A nanobody against RimM, mutant by mutant

A tryptophan in a loop near the target's C-terminus, with an aspartate on either side, marks the site. The target is RimM, a 16S rRNA-processing protein from Gammaproteobacteria, and the binder is a nanobody.

The target sequence: MSEDEFYWRELFGMQVVTTNGYDLGVVTDMMETGSNDVLVVKANLKDAFGQKERLIPFLEEQVIKVVDRQAQRIEVDWDPAF

The starting nanobody: EVQLVESGGGLVQPGGSLRLSCAASGRTVSSLTMAWFRQAPGQEREFVAGIFANIDVTLYADSVRGRFTNSRDNSKNTLYLQMNSLRAEDTAVYYCAAVENIPGSEFGNYRAYDYWGQGTLVTVSS

Every structure here is computed, and every change in binding reflects how a prediction model judges the interface, with nothing measured. Residues are numbered sequentially along each chain, without an antibody scheme.

That tryptophan, Trp78, meets the binder's Phe52 and Leu59 from CDR2 and Ser105 from CDR3. CDR2 also reaches the target's Asn36, Val38 and Pro57, while CDR3 hydrogen-bonds to its Gln62 and Asp77. The binder's Phe47 and Phe107 rest against the target's Phe82. Each mutant is built on, and compared with, the best design so far, which we call the template.

What does P103R do in CDR3, where the proline only grazes the target's Gln62 and Asp77? The mutant ranks higher and becomes the template. Arg103 lies against Asp77 and forms a salt bridge with it. That charge pairing probably outweighs the loss of some packing by the binder's Phe52, Val57 and Phe107.

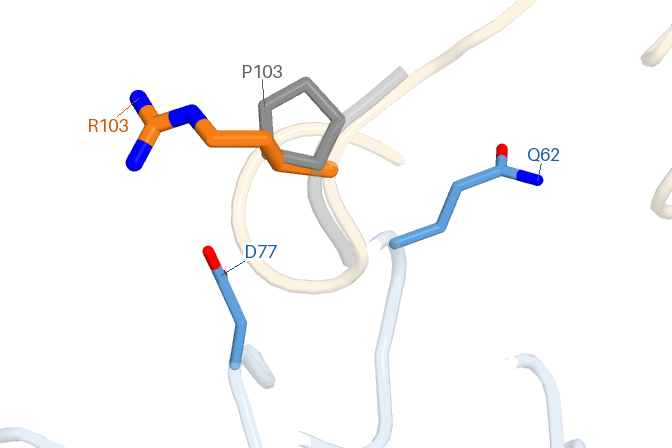
P103R beside the target's Gln62 and Asp77, with the old side chain gray, the new one orange and target residues blue. Here and below, any dashes link polar atoms that lie close in one sampled model; the description keeps to bonds found in a majority of the models.

What about I102S/R103G, which replaces that arginine and an isoleucine whose backbone hydrogen-bonds to the target's Gln62? Predicted affinity falls sharply. Ser102 keeps the backbone bond, but the salt bridge goes, as does the bond from the binder's Gly104 to Gln62. Lost charge and a looser loop are plausible causes, though the two mutations cannot be separated here.

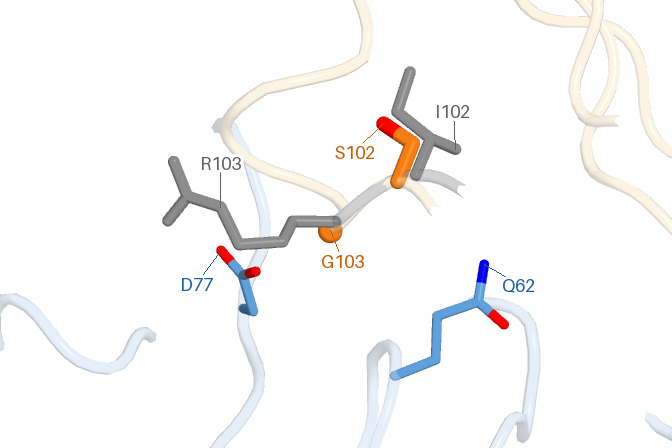
I102S/R103G with the target's Gln62 and Asp77.

How does N101D fare, adding negative charge to a CDR3 residue that just brushes the target's Gln62? It ranks about level, and the template stays. Asp101 is as peripheral as the asparagine was, which likely explains the indifference.

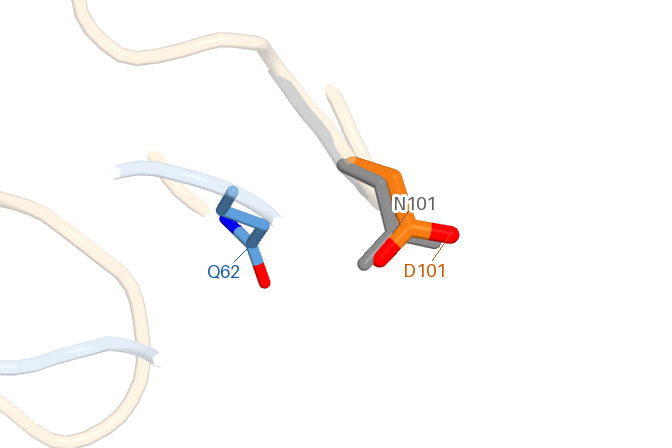
N101D near the target's Gln62.

What happens with I55F/I102L? In CDR2, Ile55 nestles against the target's Asn36, Val38, Pro57 and Leu59, while Ile102 binds Gln62 through its backbone. This mutant ranks lower. Leu102 preserves the backbone bond, but Phe55 loses the target's Leu59, and the binder's Gly104 loses its bond to Asp77. The ring may fit this patch poorly, although it is not tested alone.

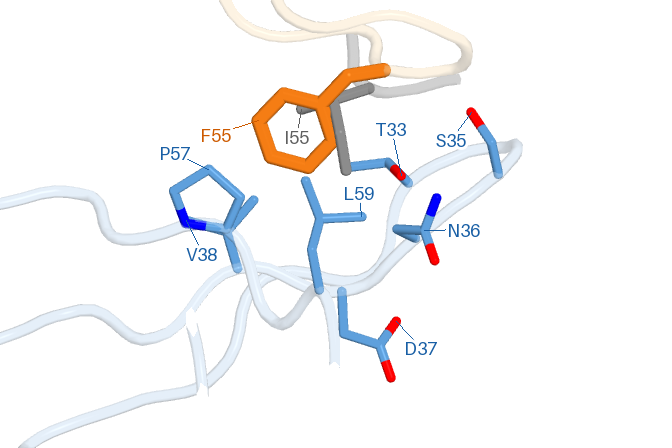
I55F among target residues including Asn36, Val38, Pro57 and Leu59.

What comes of G104L/S105K? The glycine makes backbone hydrogen bonds with the target's Gln62 and Asp77, and the serine hydrogen-bonds to Asp77 while touching Trp78. Predicted affinity drops steeply, and the model cannot place the nanobody reliably. Lysine might seem a natural partner for aspartate, but a loop lying backbone to backbone with its target probably has little room for larger side chains.

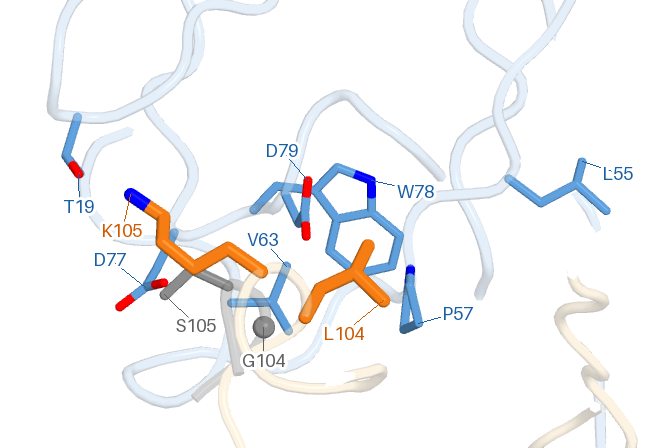
G104L/S105K laid onto the template's pose, near the target's Val63, Asp77 and Trp78.

And I55H alone, which puts a polar ring where isoleucine meets the target's Asn36, Val38, Pro57 and Leu59? It ranks lower. His55 keeps most of those neighbors but loses Val38, and the bond from the binder's Gly104 to Asp77 disappears. A flat, polar ring seems ill suited to this largely nonpolar patch.

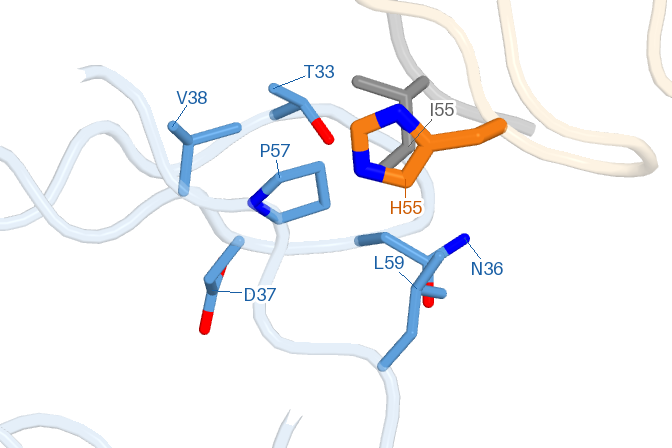
I55H with the target's Asn36, Val38, Pro57 and Leu59.

What follows from D56G/L59G in CDR2, where the aspartate skims the target's Thr33 and Gly34 and the leucine leans on Trp78? The mutant ranks far lower, with no dependable binding geometry. Uncovering the tryptophan is a likely cost, but two new glycines could also unsettle the binder's own fold.

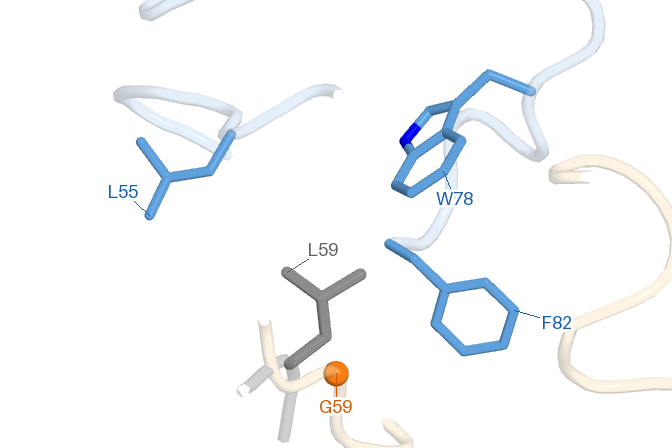
The binder's L59G beside the target's Leu55, Trp78 and Phe82.

How does the site respond to F52Y/F107N? The binder's Phe52 sits among the target's Pro57, Leu59, Val63 and Trp78, while Phe107 now only grazes Phe82. Predicted affinity falls a long way. Tyr52 loses Val63, although Asn107 does contact Phe82. Both mutations bring polar groups to greasy surfaces, and either could be responsible.

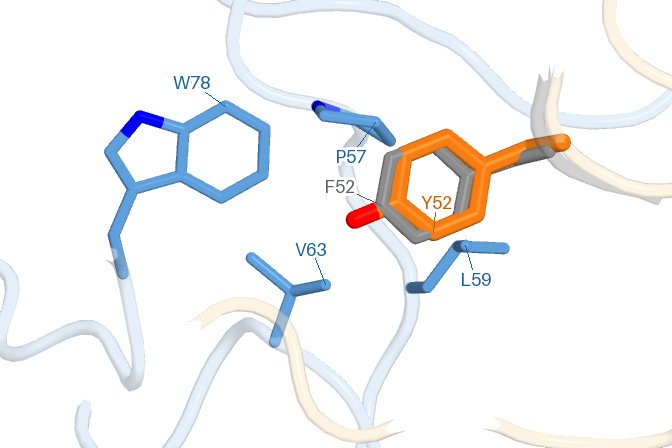
F52Y amid the target's Pro57, Leu59, Val63 and Trp78.

What of T58S/G108I, which changes a CDR2 threonine with no steady target contact and a CDR3 glycine at the fringe of the target's Phe82? The mutant ranks higher and is our new template. Ser58 remains uninvolved, whereas Ile108 presses against Phe82. CDR2 also gains contacts, with Asn54 bonding to the target's Ser35 and Val57 reaching Met31. Covering Phe82 is the likeliest benefit, though neither mutation is isolated.

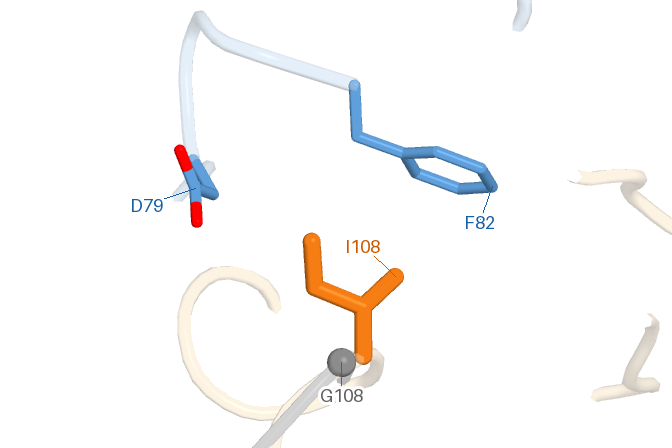
G108I next to the target's Asp79 and Phe82.

Where does F52L/G104D lead? The phenylalanine touches the target's Pro57, Leu59, Gln62, Val63 and Trp78, and the glycine bonds to the Gln62 backbone. Predicted affinity plunges, and the docking becomes uncertain. Leucine may underfill the ring's space, while aspartate may crowd the loop and bring negative charge close to the target's Asp77.

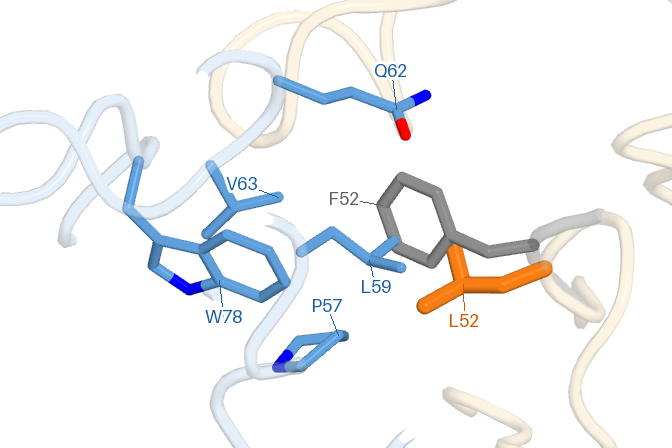
F52L laid onto the template's pose, with the target's Pro57, Leu59, Gln62, Val63 and Trp78.

What does I55F/G104R give, replacing the isoleucine against the target's Asn36, Pro57 and Leu59 along with that same glycine? It ranks far lower and yields no trustworthy complex. An earlier mutant with Phe55 still docked, so suspicion falls on Arg104. Nonpolar, negative and positive replacements for the glycine have all fared badly, suggesting a lack of space, though each came with another mutation.

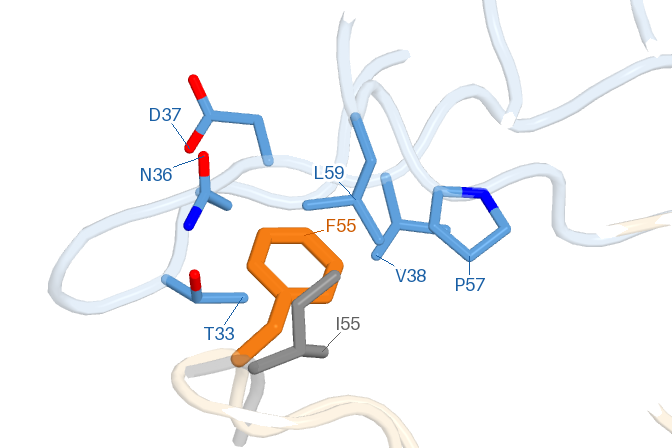
I55F laid onto the template's pose, near the target's Asn36, Val38, Pro57 and Leu59.

What about I55G/I102L, which removes the side chain touching the target's Asn36, Pro57 and Leu59 and changes the one whose backbone binds Gln62? Predicted affinity holds about steady, and the template is kept. Gly55 makes no lasting contact, but the binder's Asp56 now touches Thr33 and hydrogen-bonds to Ser35, perhaps compensating. Since Leu102 is tolerated here, the earlier I55F/I102L loss points more toward the ring.

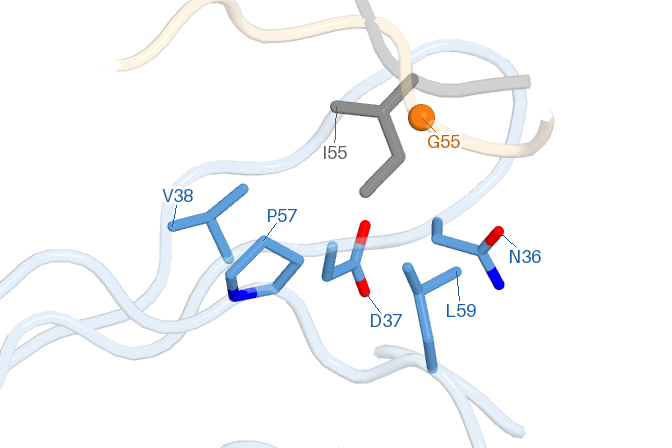
I55G with the target's Asn36, Val38, Pro57 and Leu59.

How does CDR3 take N101G/R103G, when the asparagine has no steady partner and the arginine pairs with the target's Asp77? The mutant ranks far lower, its placement unresolved. The salt bridge is no longer possible, and the extra glycines probably make the loop harder to hold in shape.

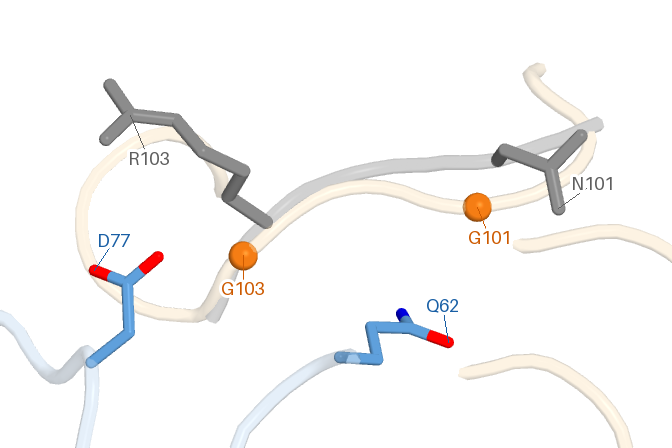
N101G/R103G near the target's Gln62 and Asp77.

What results from I55F/S105R, changing the isoleucine beside the target's Asn36, Pro57 and Leu59 and the serine against Asp77 and Trp78? Predicted affinity falls heavily, and no convincing arrangement emerges. Phe55 is already suspect, but this echoes the mutant carrying Lys105. A long cation probably cannot substitute for a small hydroxyl tucked against Asp77.

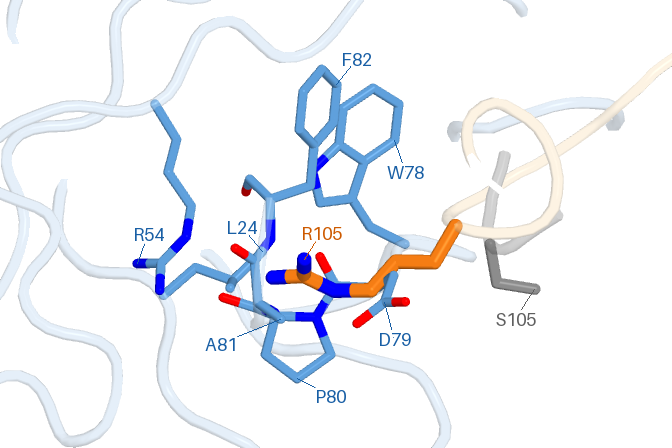
S105R laid onto the template's pose, near the target's Trp78, Asp79 and Phe82.

What does F107M do by itself, at a CDR3 ring that now rests on the target's Phe82? It ranks far lower, and the model loses confidence in the complex. Methionine is also nonpolar, so greasiness alone seems insufficient. The ring may brace CDR3 as well, since its modest target contact hardly explains so large an effect.

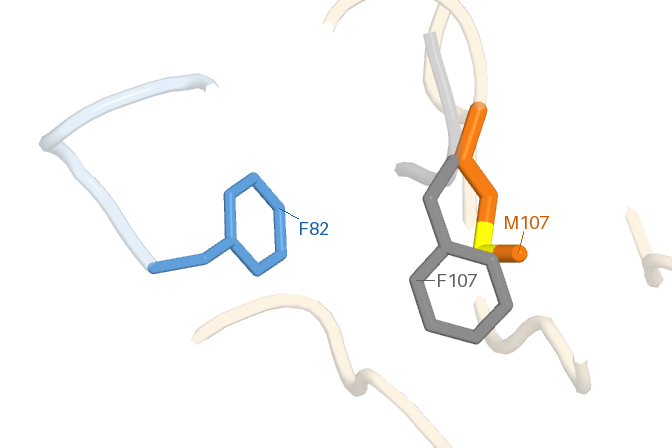
F107M beside the target's Phe82.

What happens with I55L/D56I, where the isoleucine contacts the target's Asn36, Pro57 and Leu59 and the aspartate skirts Thr33 and Gly34? Predicted affinity rises, and this mutant becomes the template. The binder's Leu55 keeps Asn36 and Pro57, while Ile56 settles against Thr33. Nonpolar contact with the threonine, or shedding a charge near an acidic target, may help, but the credit belongs to the pair.

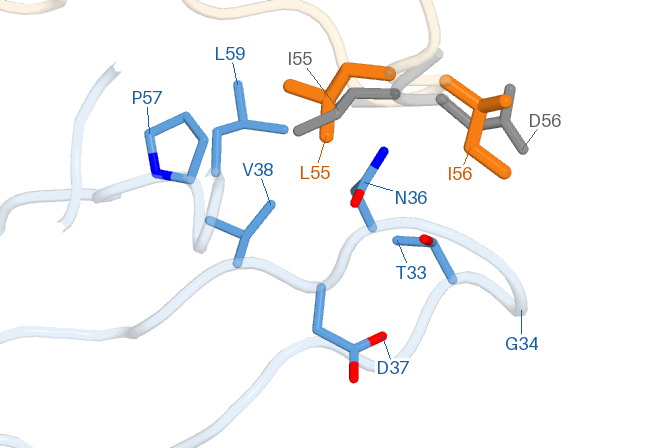
I55L/D56I with target residues including Thr33, Gly34, Asn36 and Pro57.

How does R103I fare, exchanging the salt-bridge partner of the target's Asp77 for a branched hydrocarbon? It ranks far lower, with no reliable docking. This single mutation supports the value of positive charge here. Yet the starting proline docked without a salt bridge, so isoleucine may also disturb the loop's shape.

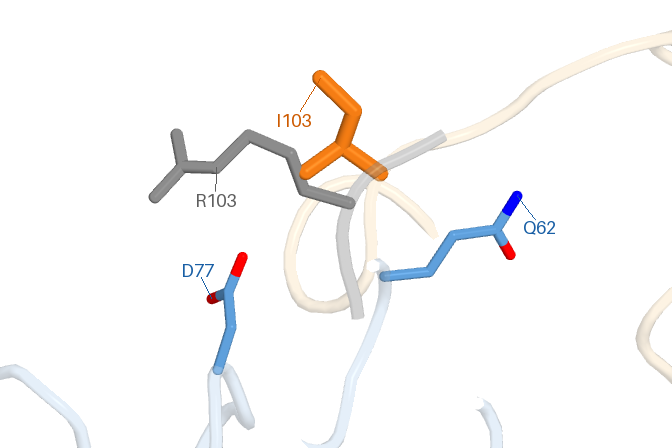
R103I near the target's Gln62 and Asp77.

And L55G/R103G, stripping the binder side chains that meet the target's Asn36 and Pro57 on one side and Asp77 on the other? Predicted affinity falls steeply, and the binding mode is left in doubt. Gly55 was tolerated in an earlier template, whereas every mutant with Gly103 has ranked far lower, so losing the arginine is the likelier cause.

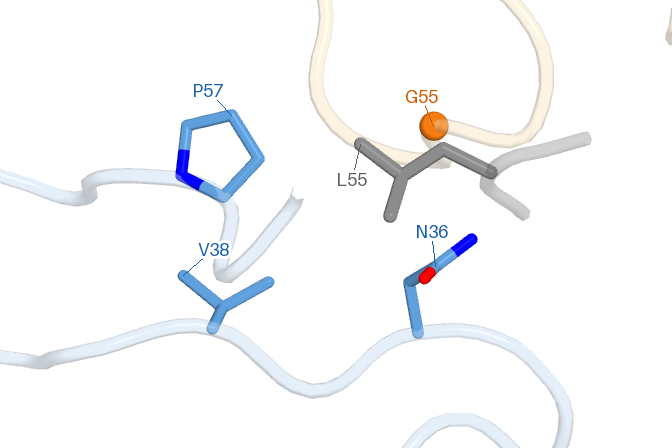
L55G near the target's Asn36, Val38 and Pro57.

The best design therefore carries P103R, T58S/G108I and I55L/D56I. It ranks far higher than the start, and its interface is predicted with confidence.

The final nanobody: EVQLVESGGGLVQPGGSLRLSCAASGRTVSSLTMAWFRQAPGQEREFVAGIFANLIVSLYADSVRGRFTNSRDNSKNTLYLQMNSLRAEDTAVYYCAAVENIRGSEFINYRAYDYWGQGTLVTVSS

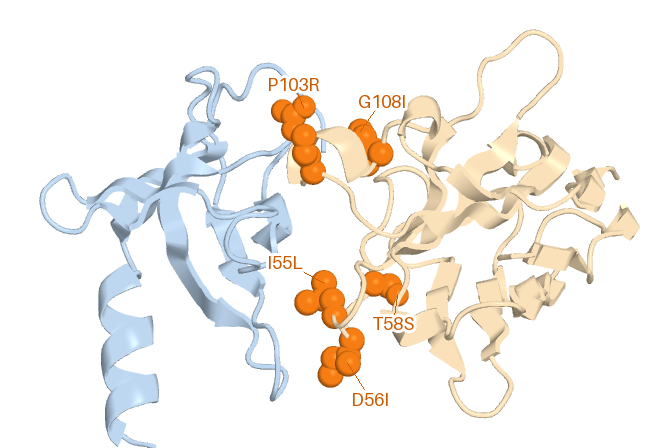
The final complex, with the target pale blue, the binder pale orange and side chains that differ from the start as orange spheres.

So what does this target want? Around its Trp78 and Phe82, the predictions favor nonpolar cover: phenylalanine at binder positions 47, 52 and 107, leucine at 59 and isoleucine at 108. At its Gln62 and Asp77, they favor a close-fitting CDR3, with Arg103 supplying the salt bridge and small Gly104 and Ser105 making hydrogen bonds. Toward its Thr33, Asn36 and Pro57, they favor the binder's aliphatic pair Leu55 and Ile56. Binder positions 101 and 102 appear more forgiving, the latter binding through its backbone.

The predictions argue against rings at binder position 55, bulk at 104 or 105, and giving up Arg103 or Phe107. Changes to the binder's Phe52 and Leu59 also look risky, though they are seen only alongside other mutations.